# Reading substitutions in a minibinder against a Clostridium MarR regulator

The target is a MarR-family DNA-binding transcriptional regulator from Clostridium, and the sequence here may cover only one domain. The site is a mostly helical surface with an adjoining loop, which the 63-residue minibinder meets mainly through its third and fourth helices.

Target sequence: MNKYTEIGDLIYLISKEIKTRMDEGIKDSNLGQGQILTVMNLMRLKGHEPISQEMLVEEMKINKGNISRNLAKLSDKGFIEIIQNKNDQRKKQIILKEVAYDEFVGISRVLQEIFGHMVKDIEEDDLAITLETLNQMKKNLSNK

Starting binder: SIEEIKEKVDEGDFKEALRLIRQLADPGDKSLNELIFFLENAIDKGNKIAASLIAFIVISYMQ

Co-folded model of the target and the binder:
């Protein structure tokens, strides 16, 4: 049996385990995992540009309804501000509030725990090669 | 500058990124300094994945 078929299985299983450990680490958090992912993607989009819901849908590649629900919960909790375009009620601008970063102190501890465990006993050179290889795989699948 | 910090993180030079972050960080901002503490801890433990993710959060906060 060809061992190269295991690469796809391992990528899936590692991703699943990271998600399981994140869920456990944040179970007492004010934010659920979907809301955390939404905030992290807002952080990616943060800069001098206004952030729209359309930009977030494109960045996260999940359905619009899931994003809309997570944005509503984040707004209710005071982590974001949603500004309506007065000319088009469907066009919304999203502002990430600084208070969201207070919540990410605890999340940063969880990230450190998960990824510290994951890279244990892996040499720096091996991790660098792994990163390079995974980036190439990502690029190959991103070319349509 | 923020752009220099981004460059050092992209290069994997987390110690230099941390040095630049500390030059710009407001010492009175408690949440920012707690994030920087976790970044330093990740760097010290050789946890490059966590260092990259936490650095990304710190950079976003400082922008």
């Amino acid at each position: 049996m060809n061992k190269y078929t295991e690469i796809g299985d391992l990528i899936y299983l590692i991703s699943k385990e990271i998600k399981t450990r994140m869920d456990e680490g944040i179970k007492d958090s004010n934010l659920g995992q979907g809301q955390i992912l939404t905030v992290m993607n807002l952080m990616r989009l943060k800069g001098h540009e206004p952030i729209s819901q359309e930009m977030l849908v494109e960045e996260m590649k999940i359905n619009k309804g899931n994003i809309s629900r997570n944005l509503a919960k984040l707004s209710d909790k005071g982590f974001i501000e949603i500004i309506q375009n007065k000319n088009d009620q469907r066009k919304k601008q999203i502002i990430l509030k600084e208070v969201a970063y207070d919540e990410f102190v605890g999340i940063s501890r969880v990230l450190q725990e998960i990824f510290g465990h994951m890279v244990k006993d892996i040499e720096e050179d091996d991790l660098a090669i792994t990163l390079e290889t995974l980036n190439q795989m990502k690029k190959n699948l991103s070319n349509k | 500058s923020i752009e220099e910090i981004k460059e050092k993180v992209d290069e994997g030079d987390f110690k230099e990124a941390l040095r630049l972050i500390r030059q710009l960080a407001d010492p009175g901002d408690k949440s920012l300094n707690e994030l920087i503490f976790f970044l330093e801890n990740a760097i010290d433990k050789g946890n490059k994945i966590a260092a990259s993710l936490i650095a990304f959060i710190v950079i976003s906060y400082m922008q």

All structures and binding effects here are computed and would need experiments to confirm them. Each mutant is built on and compared with the working design, meaning the best sequence up to that point.

## 1. Ser60Val

The predicted outcome of Ser60Val is a large loss of binding. In binder helix 4, Ser60 rests against target Met43 and hydrogen-bonds to Tyr101, while its backbone bonds to Lys46 and Tyr101. Valine yields no reliable model of the complex, plausibly because it removes the hydroxyl and adds a branch in a snug polar spot.

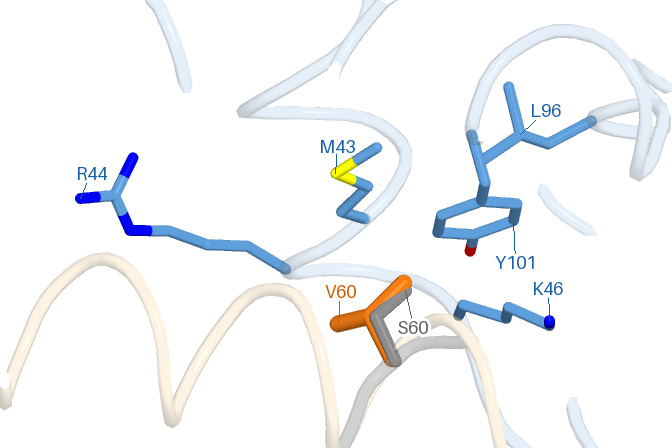
Ser60Val laid onto the earlier pose, with the old side chain gray, the new one orange, and target residues including Met43, Lys46 and Tyr101 blue. Throughout, dashed lines are the polar contacts of just the one model drawn; the text follows the consensus of the predictions, so the two can differ.

## 2. Tyr61Phe

Looking at Tyr61Phe, the computed binding verdict is neutral. Either ring lies against target Glu98 and Tyr101 from the end of helix 4, which suggests that the binder's tyrosine hydroxyl contributes little. The working design keeps Tyr61.

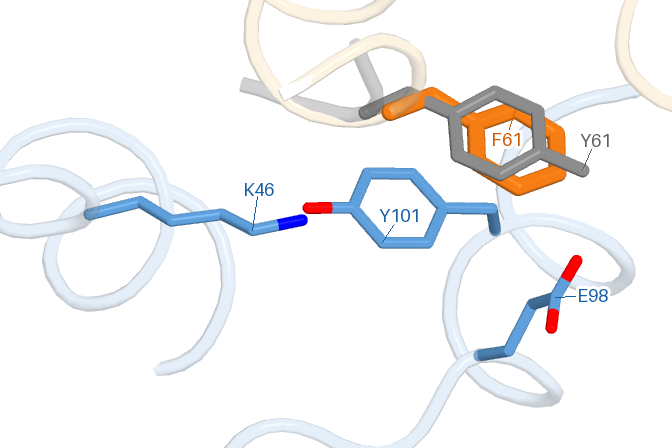
Tyr61Phe beside target Lys46, Glu98 and Tyr101.

## 3. Leu35Val

Leu35Val is predicted to make a much worse binder. Leu35 extends from helix 3 to target Val105, and the mutant cannot be placed on the target with confidence. Valine is still hydrophobic, but its shorter reach and lower helix propensity may undermine this contact.

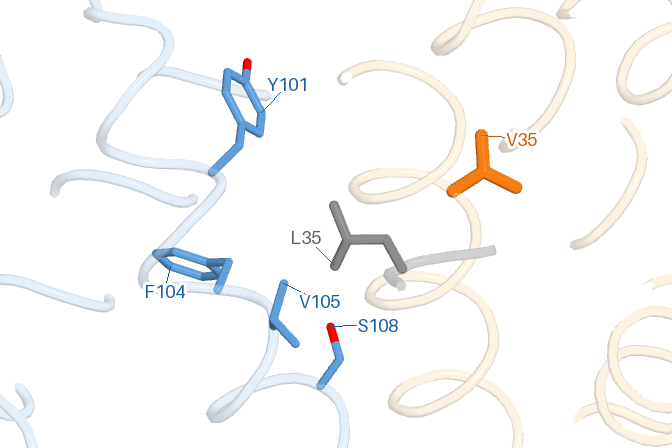
Leu35Val overlaid on the earlier pose, near target Phe104 and Val105.

## 4. Ile57Asn

Were the binder to take on Ile57Asn, the expected result would be a severe loss of binding. Ile57, on helix 4, nestles against target Met43 and Phe104. No convincing complex emerges with asparagine, probably because burying an amide against these nonpolar side chains strips away its water without offering replacement hydrogen bonds.

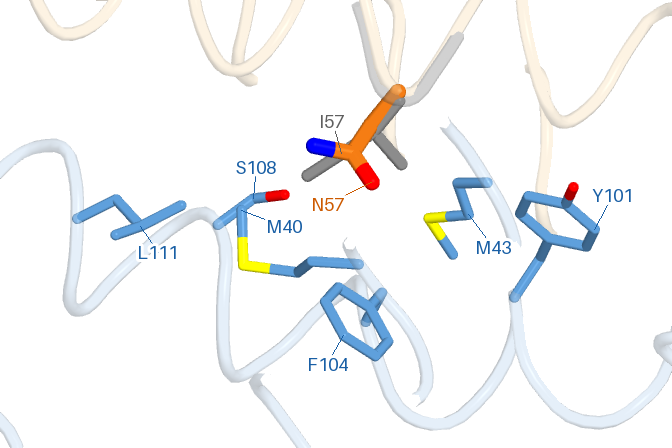
Ile57Asn placed on the earlier pose, among target Met40, Met43 and Phe104.

## 5. Asn47Tyr

With Asn47Tyr, interaction with the target is predicted to be strongly disfavored. Asn47 sits in the binder loop between helices 3 and 4, where it hydrogen-bonds to the backbone of target Gln112 and touches Phe115. The mutant's binding mode is unresolved, but a bulky phenol seems unlikely to reproduce the short amide's bond.

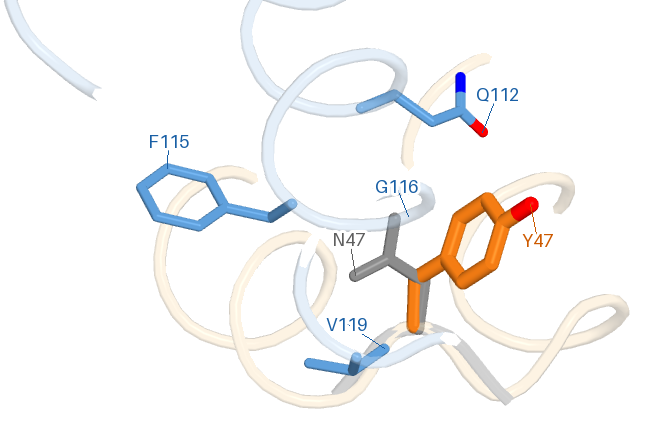
Asn47Tyr superimposed on the earlier pose, by target Gln112, Phe115 and Gly116.

## 6. Glu34Phe

For target engagement, the modelled outcome of Glu34Phe is a large loss. Glu34, on helix 3, leans on target Val105, and phenylalanine leaves no dependable pose. That contact does not explain the result, since an aromatic ring could also pack against valine.

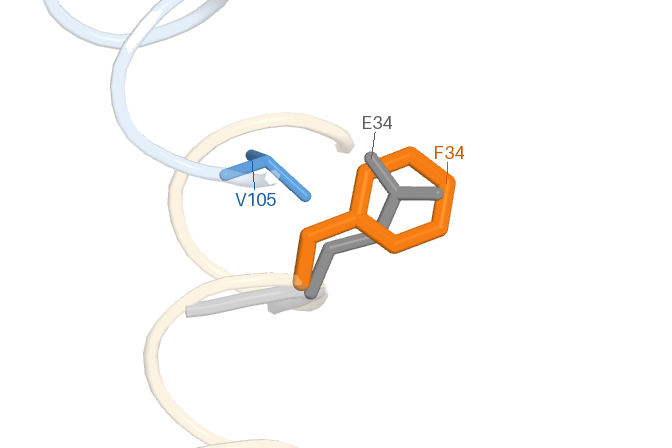
Glu34Phe laid onto the earlier pose, next to target Val105.

## 7. Phe56Leu and Ser60Gly

Taking Phe56Leu and Ser60Gly together, the predicted verdict is unfavorable. Leu56 still meets target Met40, Met43 and Arg44. Gly60 keeps the backbone bonds to target Lys46 and Tyr101 but gives up serine's packing and its side-chain bond to Tyr101. The missing hydroxyl and glycine's flexibility are plausible causes, although the pair does not separate them from any effect of leucine.

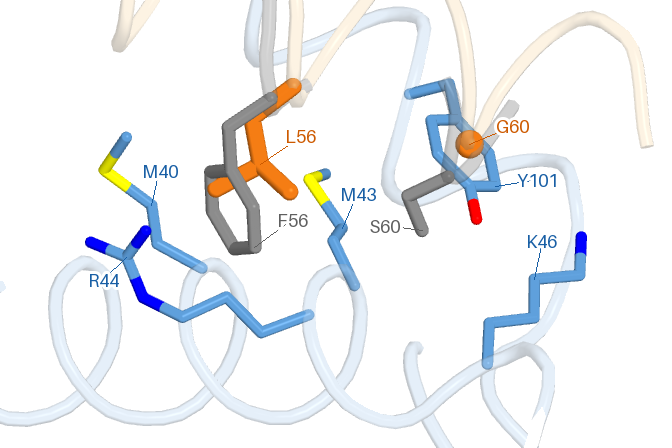
Phe56Leu and Ser60Gly with target Met40, Met43, Arg44, Lys46 and Tyr101.

## 8. Ile54Phe

Ile54Phe is expected to give a worse binder. Ile54, on helix 4, contacts target Ser108. Phenylalanine also reaches Leu111, Gln112 and Phe115, but the binder now sits in a different pose. The ring may be too large for the original fit, so touching more residues need not be an advantage.

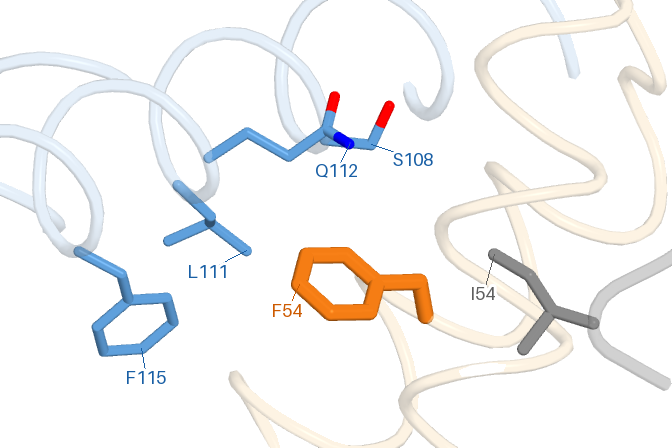
Ile54Phe near target Ser108, Leu111, Gln112 and Phe115, with the old binder laid onto the new pose.

## 9. Leu53Pro

If the binder took on Leu53Pro, predicted binding would stay about the same. Leu53 touches target Leu111 and Phe115, whereas proline keeps only Leu111, and some packing elsewhere disappears. Proline usually disrupts helices, and the contacts do not explain its tolerance in helix 4. The starting sequence remains the working design.

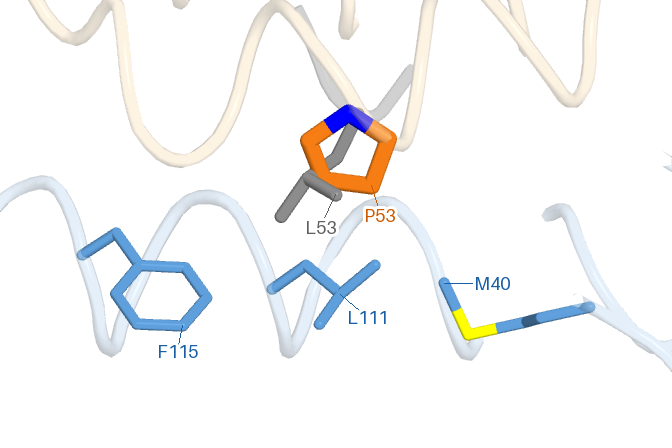
Leu53Pro facing target Met40, Leu111 and Phe115.

## 10. Ser31Thr

With Ser31Thr, interaction with the target is predicted to be favored. Ser31, on helix 3, touches and hydrogen-bonds to target Asp102. Threonine preserves the bond and packs against Tyr101, so its extra methyl group probably adds useful nonpolar contact without sacrificing the hydroxyl. Thr31 joins the working design.

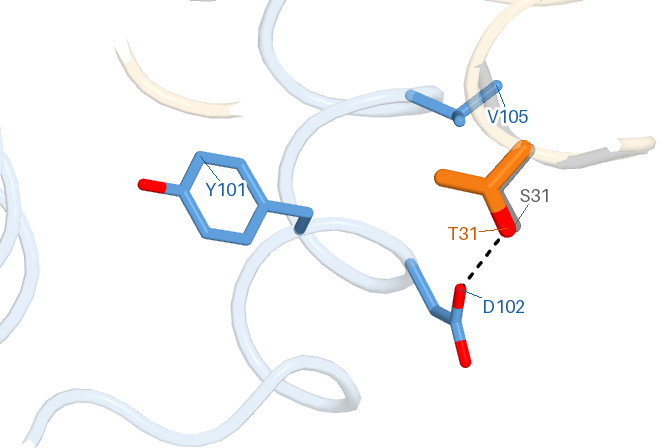
Ser31Thr alongside target Tyr101, Asp102 and Val105.

## 11. Phe38Asn

The computed outcome of Phe38Asn is an improvement in binding. On helix 3, Phe38 lies across target Val105, Ser108 and Arg109. Asparagine instead hydrogen-bonds to Ser108 and the Val105 backbone. Binder Asn41 and Ala42 also gain hydrogen bonds to target Gln112, and binder Leu35 reaches Phe104. A compact amide apparently suits these polar groups better than a ring does, and Asn38 is carried forward.

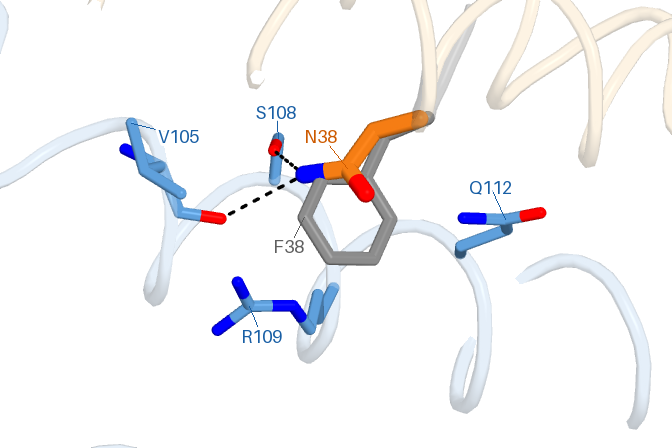
Phe38Asn with target Val105, Ser108, Arg109 and Gln112.

## 12. Tyr61Asn

For Tyr61Asn, the predicted binding verdict is neutral. Asparagine stays against target Tyr101 but no longer reaches Glu98, and binder Leu35 loses touch with target Phe104. An aromatic ring at position 61 therefore looks dispensable, though with nothing gained the working design is unchanged.

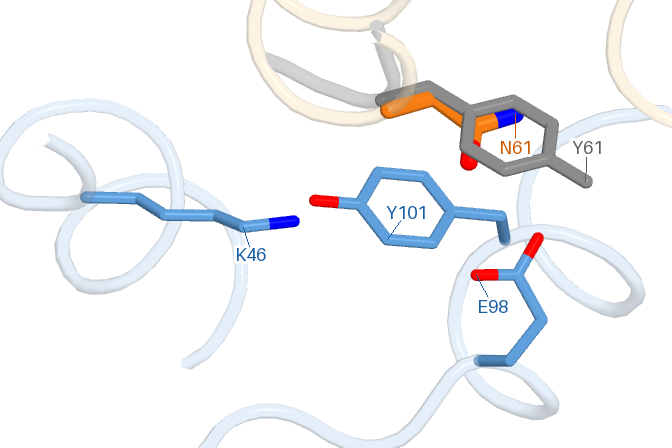
Tyr61Asn near target Lys46, Glu98 and Tyr101.

## 13. Asn47Leu

Asn47Leu is modelled as a far worse binder. Leucine packs against target Gln112 and Gly116, but its side chain cannot hydrogen-bond to the Gln112 backbone. Binder Asn41 and Ala42 lose their bonds to Gln112 too. Because leucine resembles asparagine in shape, this points to the amide as a support for the surrounding polar network.

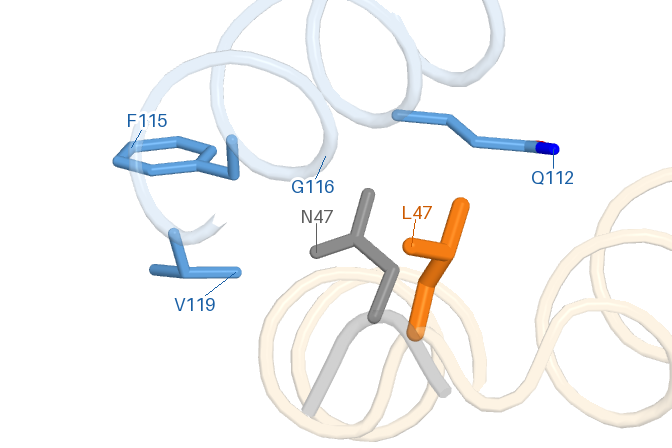
Asn47Leu beside target Gln112, Phe115, Gly116 and Val119.

## 14. Asn47Ser and Gln63Met

Were the binder to carry Asn47Ser and Gln63Met, predicted binding would fall sharply. Ser47 only grazes target Phe115, Gly116 and Val119, and the bond to the Gln112 backbone is gone. At the binder's C terminus, Met63 touches target Lys46 without the earlier backbone hydrogen bond. Serine may be too short to stand in for asparagine, but either substitution could contribute.

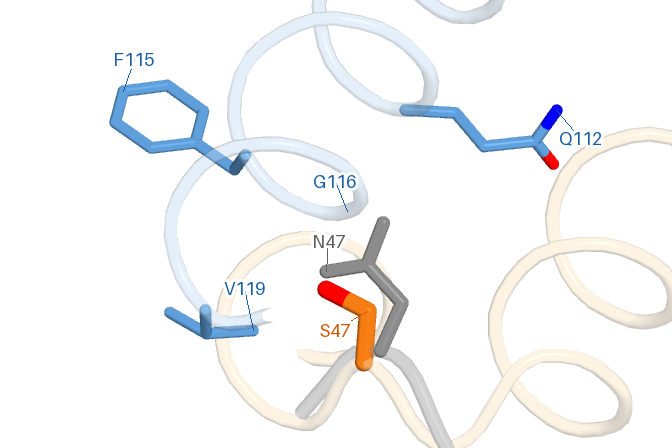
Asn47Ser with target Gln112, Phe115, Gly116 and Val119.

## 15. Phe56Ile and Tyr61Lys

With Phe56Ile and Tyr61Lys together, binding is expected to be favored. Ile56 keeps target Met43 and Arg44 but releases Met40, which binder Leu53 and Ile57 now contact. Lys61 stays against target Tyr101 and forms a salt bridge with Glu98. The gain could come from charge pairing, repacking or both, and both substitutions enter the working design.

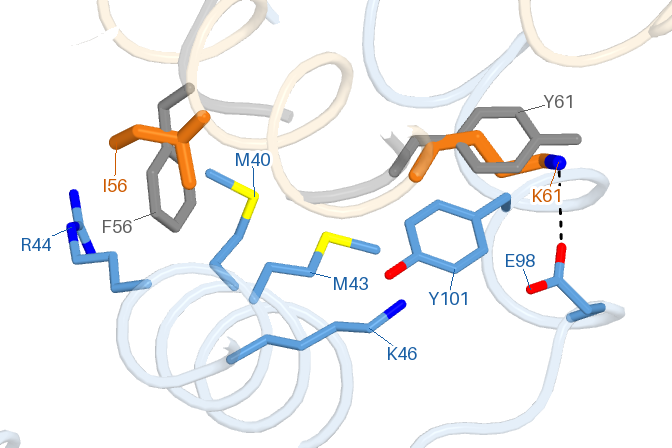
Phe56Ile and Tyr61Lys with target Met40, Met43, Arg44, Glu98 and Tyr101.

## 16. Asn47Phe and Ala50Met

The predicted outcome of Asn47Phe with Ala50Met is a loss of binding. Phe47 rests on target Gln112 and Gly116 without asparagine's hydrogen bond. On helix 4, Met50 extends alanine's contact with target Gln112 to Leu111 and Phe115, while binder Lys48 loses its salt bridge to target Glu124. The added packing seems not to repay the lost polar contacts, though neither substitution is tested alone.

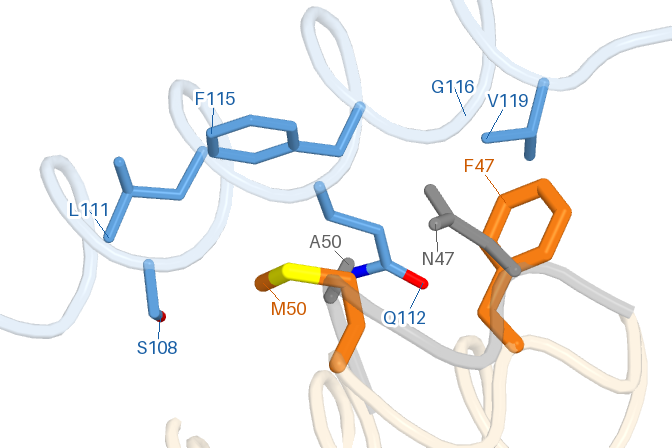
Asn47Phe and Ala50Met among target Leu111, Gln112, Phe115 and Gly116.

## 17. Leu53Ala and Lys61Arg

Looking at Leu53Ala with Lys61Arg, the computed verdict is neutral. Alanine merely brushes target Met40 and Leu111 and loses Phe115, while arginine preserves the Glu98 salt bridge and Tyr101 contact. The effects could offset each other, but the proline mutant also suggests that position 53 contributes little. Neither substitution is kept.

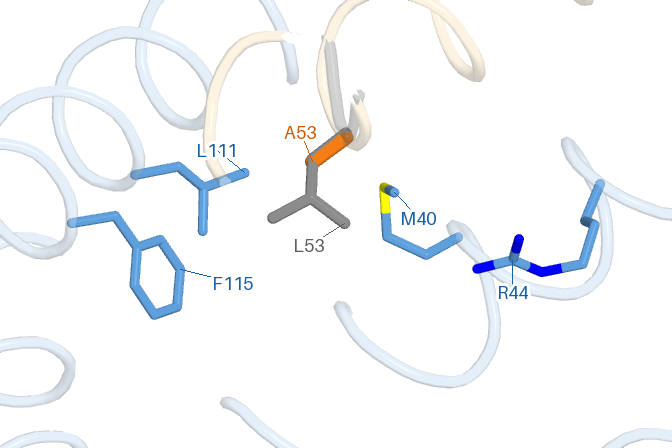
Leu53Ala opposite target Met40, Leu111 and Phe115.

## 18. Ile56Leu

Ile56Leu is predicted to be a neutral change. Both isomers lie against target Met43 and Arg44, so this patch seems indifferent to where the side chain branches. That hints at glycine as the problem in mutant 7, although the backgrounds differ. Ile56 stays.

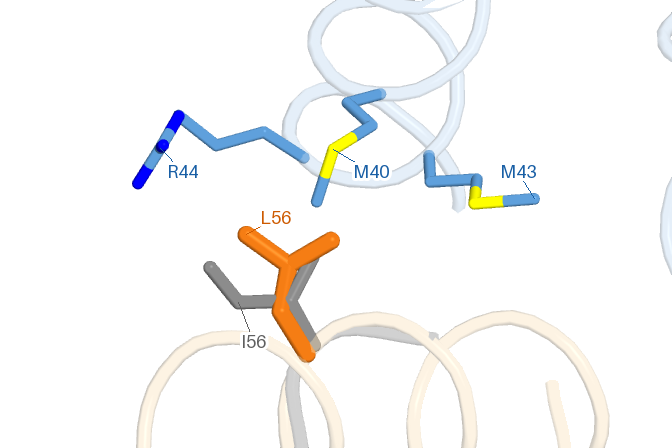
Ile56Leu next to target Met40, Met43 and Arg44.

## 19. Ile54Val

Were the binder to adopt Ile54Val, essentially no change in binding would be expected. Valine retains the contact with target Ser108 and gives up the one with Gln112. Set beside Ile54Phe, this suggests that the position tolerates trimming better than added bulk. The working design keeps Ile54.

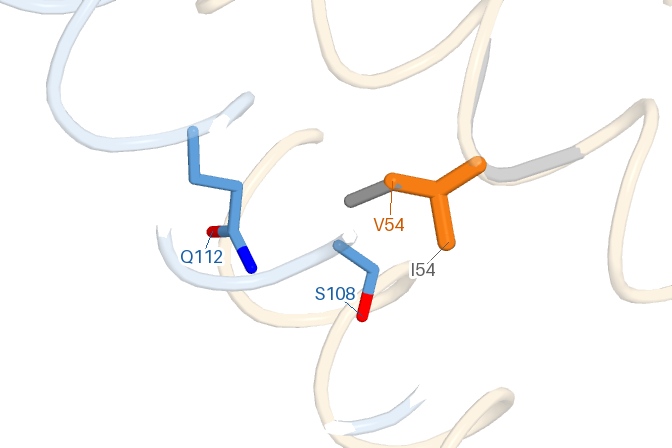
Ile54Val beside target Ser108 and Gln112.

## The best design and what this target wants

The best design is mutant 15, which carries Ser31Thr, Phe38Asn, Phe56Ile and Tyr61Lys. It is predicted to bind far better than the starting sequence, and its interface is modelled with confidence.

Final binder: SIEEIKEKVDEGDFKEALRLIRQLADPGDKTLNELIFNLENAIDKGNKIAASLIAIIVISKMQ

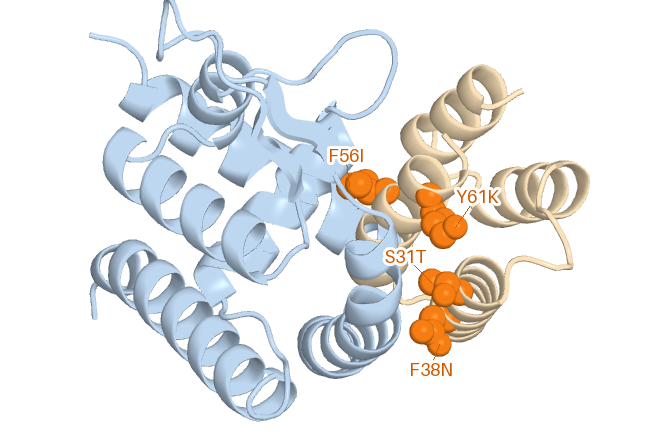
The whole final complex, with the target pale blue, the binder pale orange and the side chains that differ from the start as orange spheres.

The predictions favor a hydrophobic face supported by well-placed, compact polar side chains. On the nonpolar side, they call for binder Ile57 against target Met40, Met43 and Phe104, and binder Leu35 against target Val105. On the polar side, they favor binder Thr31 at target Asp102, Asn38 at Ser108 and the Val105 backbone, Ser60 at Tyr101, and Asn47 at the Gln112 backbone. Every mutant lacking Asn47 is predicted to bind worse. Binder Glu34 also looks worth keeping, although only phenylalanine is tried in its place.

Other binder positions appear more forgiving. Position 56 accepts isoleucine or leucine, position 54 accepts isoleucine or valine, and position 53 tolerates smaller residues. Position 61 takes varied side chains, with lysine or arginine able to pair with target Glu98, though the predicted gain from lysine is seen only alongside Ile56.

The predictions argue against a polar residue at 57, a shorter branched one at 35, an aromatic ring at 34 or 54, and removing the hydrogen-bonding groups at 47 or 60. At this site, they favor side chains that fit the space and satisfy the target's polar groups over ones that simply cover more surface.